# Nanobody design against a DUF4258 domain-containing protein

The target is a DUF4258 domain-containing protein: MRIRVTRSARKYRIGNGHIIAALVSADAPIIDGDARTYVGVDDRGVALEIVVVPDDRRPGGWAVIHAMPTSYRIRSVGGEHREG

The starting nanobody, numbered sequentially like the target, is: QVQLQESGGGLVQAGGSLRLSCAASGRTSSLKAMGWFRQAPGKEREFVAAIRLSSGSTYDADSVKGRFAISRDNAKNTVYLQMNSLKPEDTAVYYCAASENKYFVERPDFYNYWGQGTQVTVSS

Co-folded model of the target and the binder:
């Protein structure tokens, strides 16, 4: 699996190694159009929410656009409108 | 890399209207979505409305559906929030936000660029 961590995924400054560890340990993702949301525990024991989408720079690859400790999650309010 | 400047906030009577504007400057060609969030004292930041910049598709929070409308200027990097039938519970600081991806536009966690906020106060 080819994975690129994008600039948008660095908002919470999670290192690439931690992201990979959490992806390896994660259960099946929630699939939402092109996007796949993983929740996994990284090598430090921190639960991470990670979103990947098809990499527009490398066919067949994935781009991580979001990586965040699940403890930072803000409850979403309002509708669910997804177009992908 | 991207700066956002809100304008149009202020004091308004219940039942009234305001239009907020947000101008994006800098490296705006990378932007895929823009949105509005609000935060009242003691509350979590709440999604209000968003627009995908390429398609023009809009998304509204249930609490403002039918009363608020997000729109954009096709030739400019500006989005607007038309707020009608304002209620005291709409009182909050309103933040413009912009994202380099089109996904999960209602989640503040997915936005990389934020404005300073503009106060909207709705009096009874």
């Amino acid at each position: 699996m080819r994975i690129r961590v994008t600039r948008s995924a660095r908002k919470y400054r999670i290192g690439n190694g931690h992201i990979i560890a959490a992806l390896v340990s994660a259960d099946a993702p929630i699939i939402d159009g092109d996007a796949r949301t993983y929740v996994g525990v990284d090598d430090r024991g921190v639960a991470l929410e990670i979103v990947v989408v098809p990499d527009d720079r490398r066919p067949g690859g994935w781009a991580v656009i979001h990586a965040m400790p699940t403890s930072y999650r803000i409850r979403s309010v309002g509708g669910e409108h997804r177009e992908g | 890399q991207v700066q956002l400047q809100e304008s149009g906030g202020g004091l308004v009577q219940a039942g009234g209207s305001l239009r907020l504007s947000c101008a994006a400057s800098g490296r705006t060609s990378s932007l895929k979505a823009m949105g509005w969030f609000r935060q009242a004292p003691g509350k979590e930041r709440e999604f209000v409305a968003a627009i995908r910049l390429s398609s023009g598709s809009t998304y509204d929070a249930d609490s403002v559906k039918g009363r608020f409308a997000i729109s954009r200027d096709n030739a400019k990097n500006t989005v607007y929030l038309q707020m009608n039938s304002l209620k005291p519970e709409d009182t909050a600081v309103y933040y413009c936000a912009a994202s380099e991806n089109k996904y999960f536009v209602e989640r503040p966690d997915f936005y990389n660029y934020w404005g300073q906020g503009t106060q909207v106060t709705v009096s009874s």

All structures and outcomes here are computed predictions, untested by experiment.

## 1. R107N

Does the nanobody replacement R107N improve binding to the target?

No, it is predicted to make binding worse, so the starting design remains the baseline. R107, in CDR3, forms a salt bridge with target E49. The variant has no reliable pose, but short, neutral asparagine cannot supply that charge pairing, which may explain the loss.

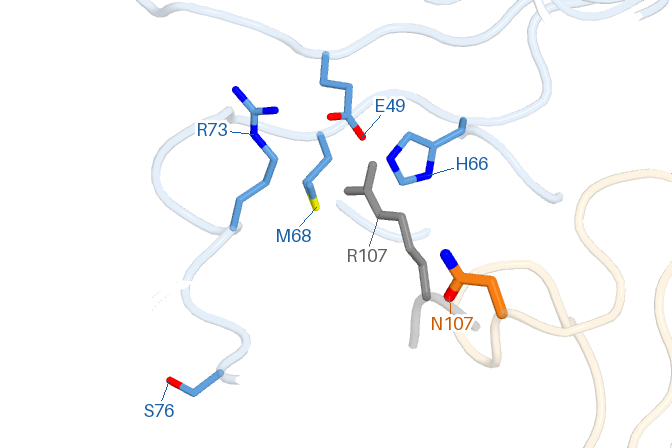
R107N near target E49 and M68, with the old side chain gray, the new one orange and target residues blue. Only one of the repeated predictions is pictured each time, with dashes for its possible hydrogen bonds; only those that persist from model to model count as bonds in the text.

## 2. D109Q, Y111A, N112H, Y113T

Might this CDR3 variant be expected to bind more poorly?

Yes, poorer binding is expected, and the baseline stays. Glutamine removes the negative charge that D109 holds near target E49, but the other replacements alter residues that meet target K11, S8 and R7. With the variant's placement uncertain, none can be singled out.

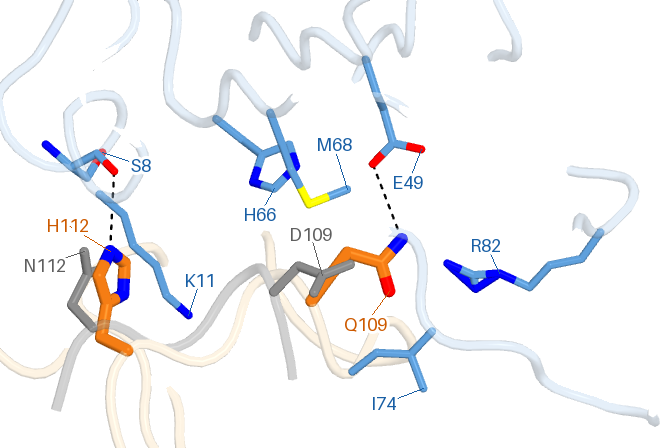
D109Q and N112H near target S8, K11, E49 and M68.

## 3. R52E, D109S

Is the variant with R52E and D109S worth pursuing for binding?

Yes, it is predicted to bind better and becomes the baseline. D109 lies against target M68 and near E49, whereas S109 rests on target Y12, plausibly relieving charge repulsion. In CDR2, R52E gives up a hydrogen bond to the backbone of target E83 and leaves no steady contact. The pose also shifts, adding salt bridges from binder K32 to target D56 and binder R107 to target E80. Either replacement could drive the gain.

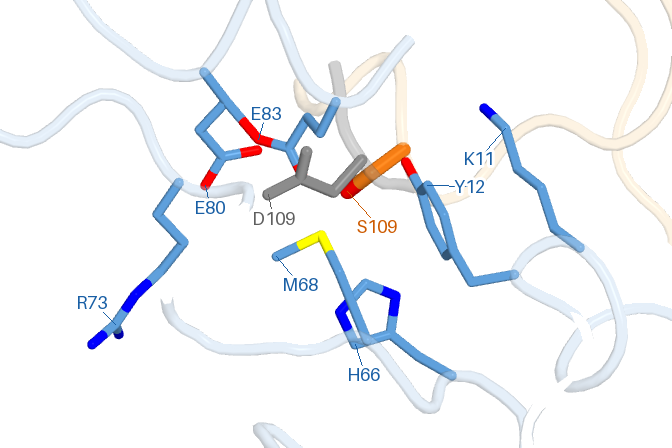
D109S near target Y12, M68 and E80.

## 4. E100D, N101H, F110L, N112L

How would these CDR3 replacements change the interaction?

They would greatly strengthen it, by prediction, and all enter the baseline. L110 lies against target I65 and H66, where F110 meets V51 and H66. L112 touches target R7 and K11 instead of S8, possibly because leucine suits their long carbon stems. H101 keeps the contact with target I65, while D100 trades a salt bridge with target R7 for a hydrogen bond to S8. The gain belongs to the set.

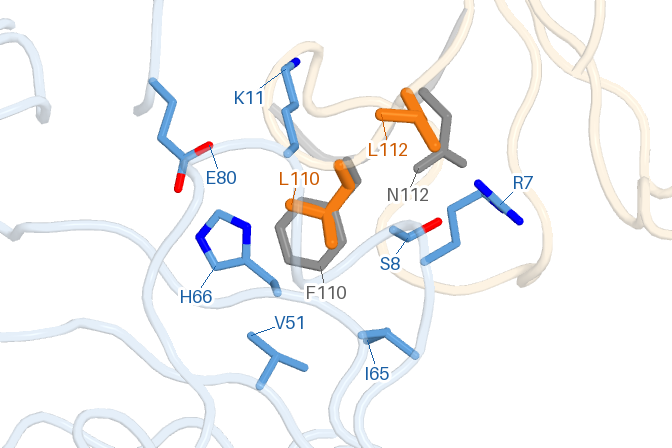
F110L and N112L near target R7, K11, I65 and H66.

## 5. D100Q, F104W

Does pairing D100Q with F104W hurt or help binding?

It hurts predicted binding badly, and the baseline stands. D100 hydrogen-bonds to target S8, and F104 sits against target D32, A35 and V51. Tryptophan may be too bulky there, but the variant cannot be placed reliably, and glutamine could also contribute.

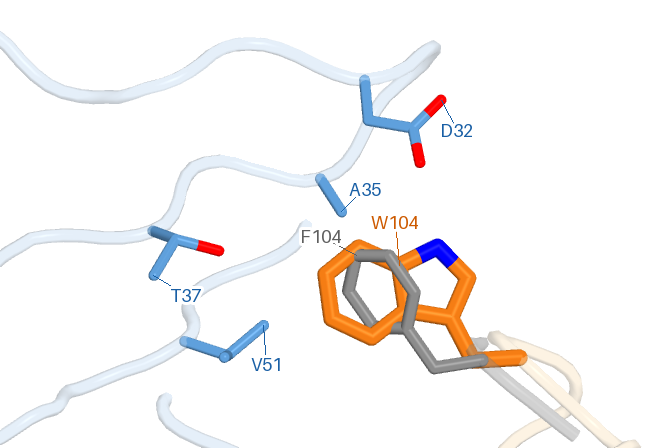
F104W near target D32, A35 and V51.

## 6. E52R, H101N

Do E52R and H101N, which restore starting residues, improve binding?

No, predicted binding is far worse, so E52 and H101 stay. E52 has no lasting target contact, and both histidine and asparagine at 101 touch target I65 in earlier designs. Those contacts do not explain the drop, and the variant's pose is uncertain.

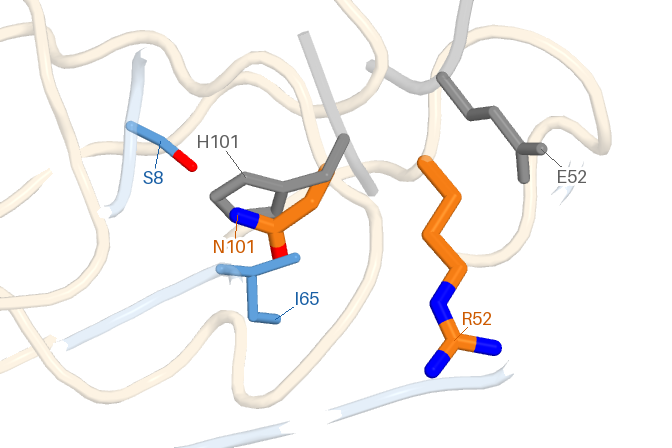
H101N and E52R, with target S8 and I65.

## 7. D100L, Y103L, F104W, S109Y

Might this variant be expected to bind more poorly?

Yes, much poorer binding is expected, and it is set aside. In the baseline, Y103 covers target D34, A35, V53 and I65, while D100 and S109 hydrogen-bond to target S8 and E80, respectively. Losing small polar groups while resizing both 103 and 104 could spoil the fit, though no dependable pose shows how.

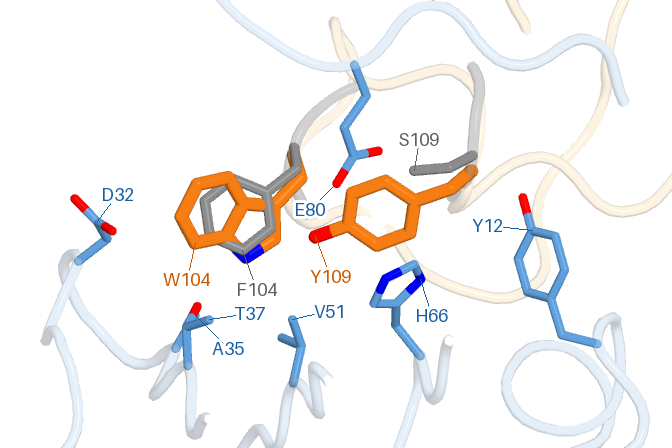
S109Y and F104W laid onto the baseline pose, near target Y12, V51 and E80.

## 8. D100E

Is the D100E variant worth pursuing for binding?

Yes, it should bind better, and it becomes the baseline. D100 hydrogen-bonds to target S8, whereas E100 lies along target R7 and regains the salt bridge with it. Glutamate's extra carbon probably supplies the reach. This suggests that variant 4 improves despite E100D.

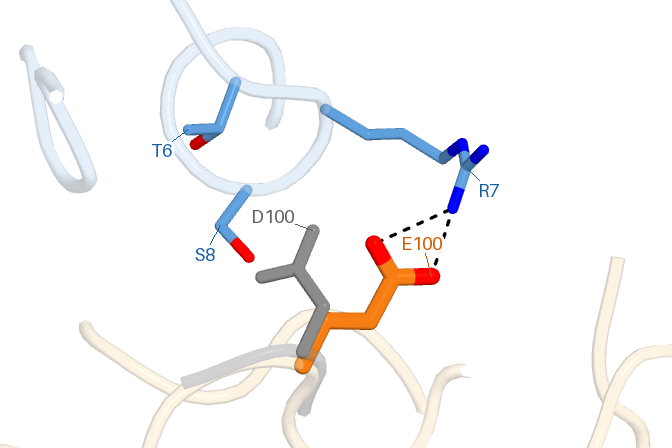
D100E near target T6, R7 and S8.

## 9. Y103F, F104W, L112F, Y113H

How would these replacements change the interaction?

They are predicted to weaken it sharply, and none is kept. Baseline Y103 and F104 cover target strand residues including V51, V53 and I65. L112 meets target R7 and K11, while Y113 only grazes R7. Larger rings at 104 and 112 may crowd these surfaces, but the variant has no trustworthy pose to confirm it.

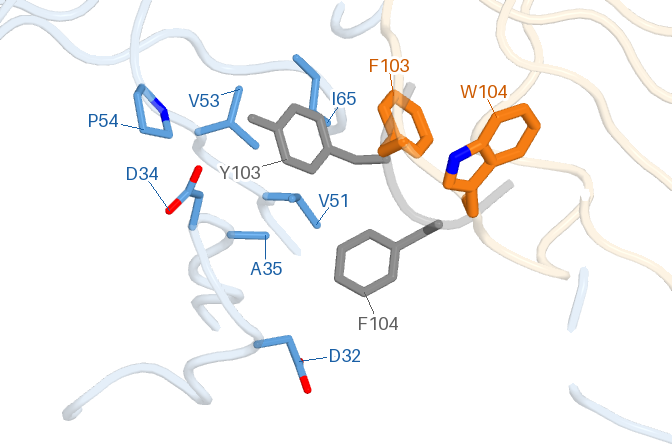
F104W and Y103F laid onto the baseline pose, near target D34, V51, V53 and I65.

## 10. R27F, S109Q, L110P, Y111V

Does this combination hurt or help binding?

It is computed to hurt greatly, leaving the baseline unchanged. S109 and L110 contact target Y12, E80, I65 and H66, and the backbone of Y111 hydrogen-bonds to target K11. Proline could distort this stretch, although the new pose is unresolved. Removing the charge of R27, in CDR1, from beside target R7 does not rescue the set.

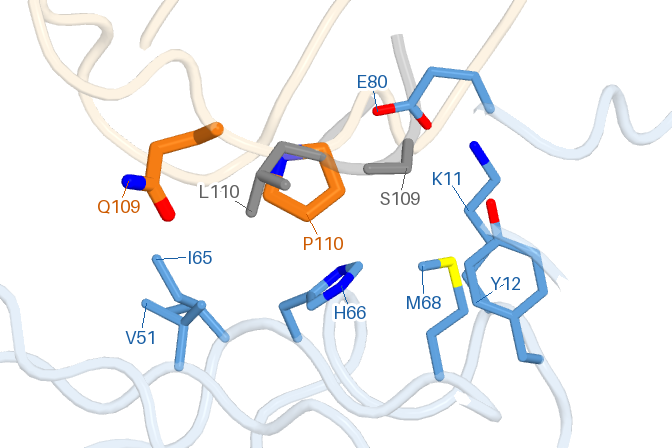
S109Q and L110P laid onto the baseline pose, near target Y12, I65, H66 and E80.

## 11. E100D, F104G

Do E100D and F104G improve binding?

No, they make predicted binding far worse and are dropped. D100 again swaps the salt bridge with target R7 for a hydrogen bond to S8. Glycine, lacking a side chain, loses F104's contacts with target D32, A35 and V51. Binder P108 also loses its backbone hydrogen bond to target K11, and binder L110 leaves target I65, suggesting a wider loosening of CDR3.

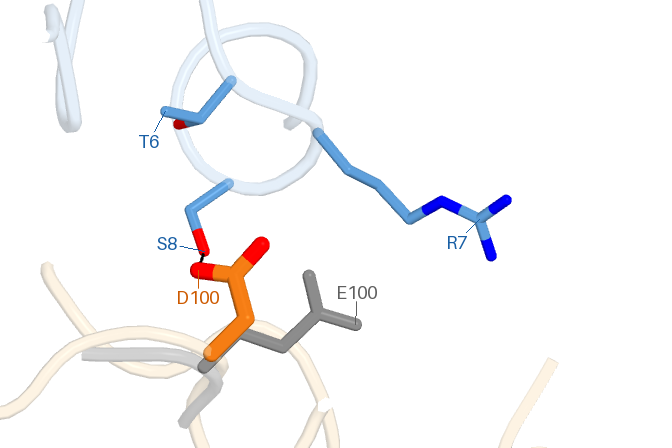
E100D near target T6, R7 and S8.

## 12. S109G

Might the S109G variant be expected to bind more poorly?

Yes, poorer binding is expected, so serine stays. S109 rests on target Y12 and hydrogen-bonds to E80, while glycine only brushes target K11, Y12 and H66. Serine therefore seems to offer useful contacts of its own, beyond lacking aspartate's charge.

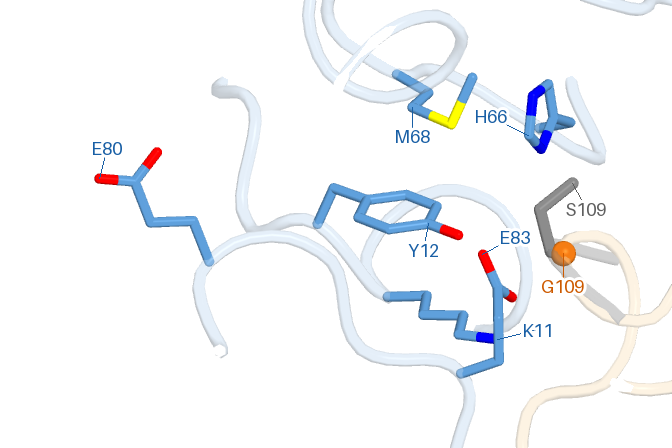
S109G near target K11, Y12, H66 and E80.

## 13. R27S, F104L, S109F, Y111H

Is this variant worth pursuing for binding?

No, it is predicted to bind far worse than the baseline. F109 cannot make serine's hydrogen bond to target E80, and L104 lacks the ring that lies against target D32, A35 and V51. Either could matter, as could the other replacements, since no convincing pose emerges.

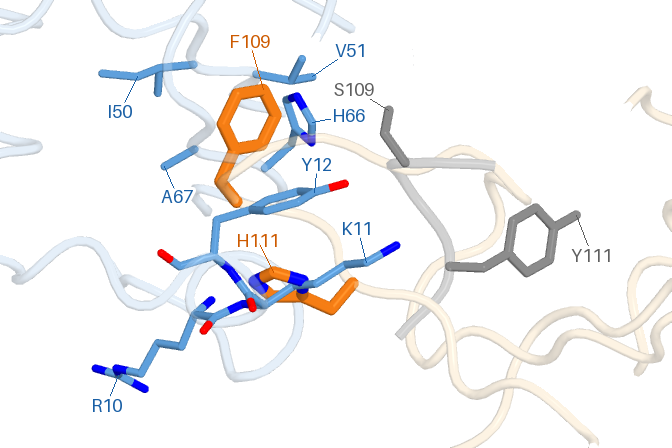
S109F and Y111H laid onto the baseline pose, near target K11, Y12 and H66.

## 14. R27I, R107L, Y111F, L112Q

How would this set change the interaction?

It is expected to weaken it severely, and the baseline holds. Leucine cannot keep R107's salt bridge with target E49, echoing R107N. Glutamine also puts a polar group where L112 leans on target R7 and K11. Both explanations are tentative because the variant's placement is unclear.

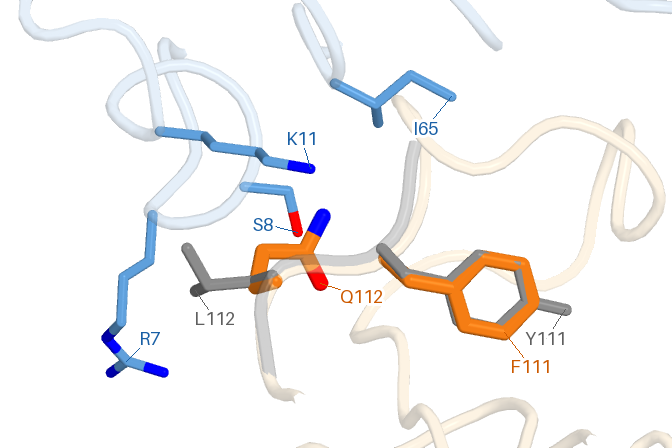
L112Q and Y111F laid onto the baseline pose, near target R7, S8 and K11.

## 15. K32V, E100D, F104Y, P108Y

Do these replacements hurt or help binding?

They hurt modelled binding heavily and are not carried forward. K32V and E100D remove salt bridges to target D56 and R7. Y104 gains a hydrogen bond to target D32 but loses V51, and Y108 touches target E83 in place of proline's backbone bond to K11. The new contacts apparently fail to offset the losses.

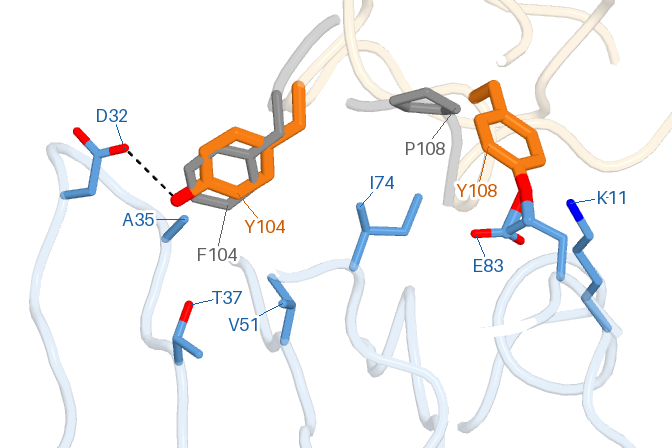
F104Y and P108Y near target K11, D32, V51 and E83.

## 16. R27Y, F104H

Do R27Y and F104H improve binding?

No, the predicted effect is roughly neutral, and the baseline is retained. Y27 removes a like charge near target R7 without making a steady contact. H104 keeps target A35 and V51 but loses D32. Both effects may be small, or they may cancel.

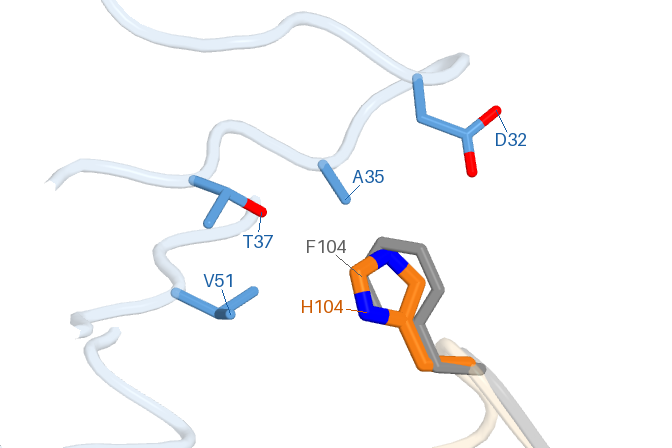
F104H near target D32, A35 and V51.

## What the target wants from a binder

The best design is variant 8, which carries R52E, N101H, D109S, F110L and N112L. It has a confidently modelled interface and is predicted to bind far better than the start.

Its sequence is: QVQLQESGGGLVQAGGSLRLSCAASGRTSSLKAMGWFRQAPGKEREFVAAIELSSGSTYDADSVKGRFAISRDNAKNTVYLQMNSLKPEDTAVYYCAASEHKYFVERPSLYLYWGQGTQVTVSS

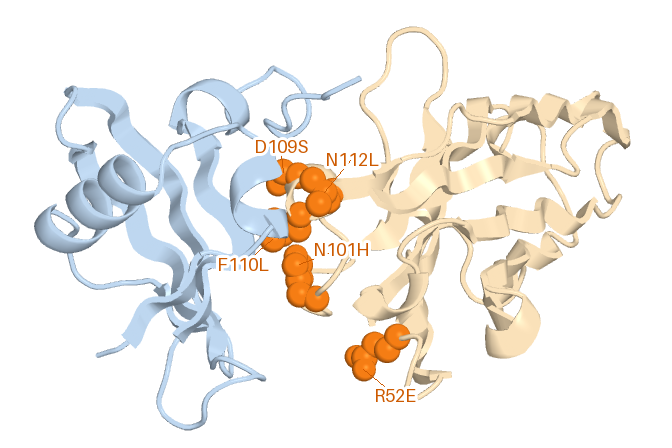
The final complex, with the target pale blue, the binder pale orange and side chains that differ from the start as orange spheres.

The predictions favor an interface carried by CDR3. Single replacements give the clearest evidence: glutamate at 100 to reach target R7, arginine at 107 to pair with target E49, and small, polar serine at 109 beside target Y12 and E80.

Combined replacements support, less directly, Y103 and F104 on the target's strands, H101 and L110 at target I65, and L112 along target R7 and K11. The favored pose also keeps binder K32 paired with target D56, and backbone hydrogen bonds from binder P108 and Y111 to target K11.

The predictions argue against shortening E100, neutralizing R107 or stripping S109 to glycine. Tryptophan or glycine at 104, large residues at 109 and proline at 110 also warrant caution, though each appears only alongside other replacements.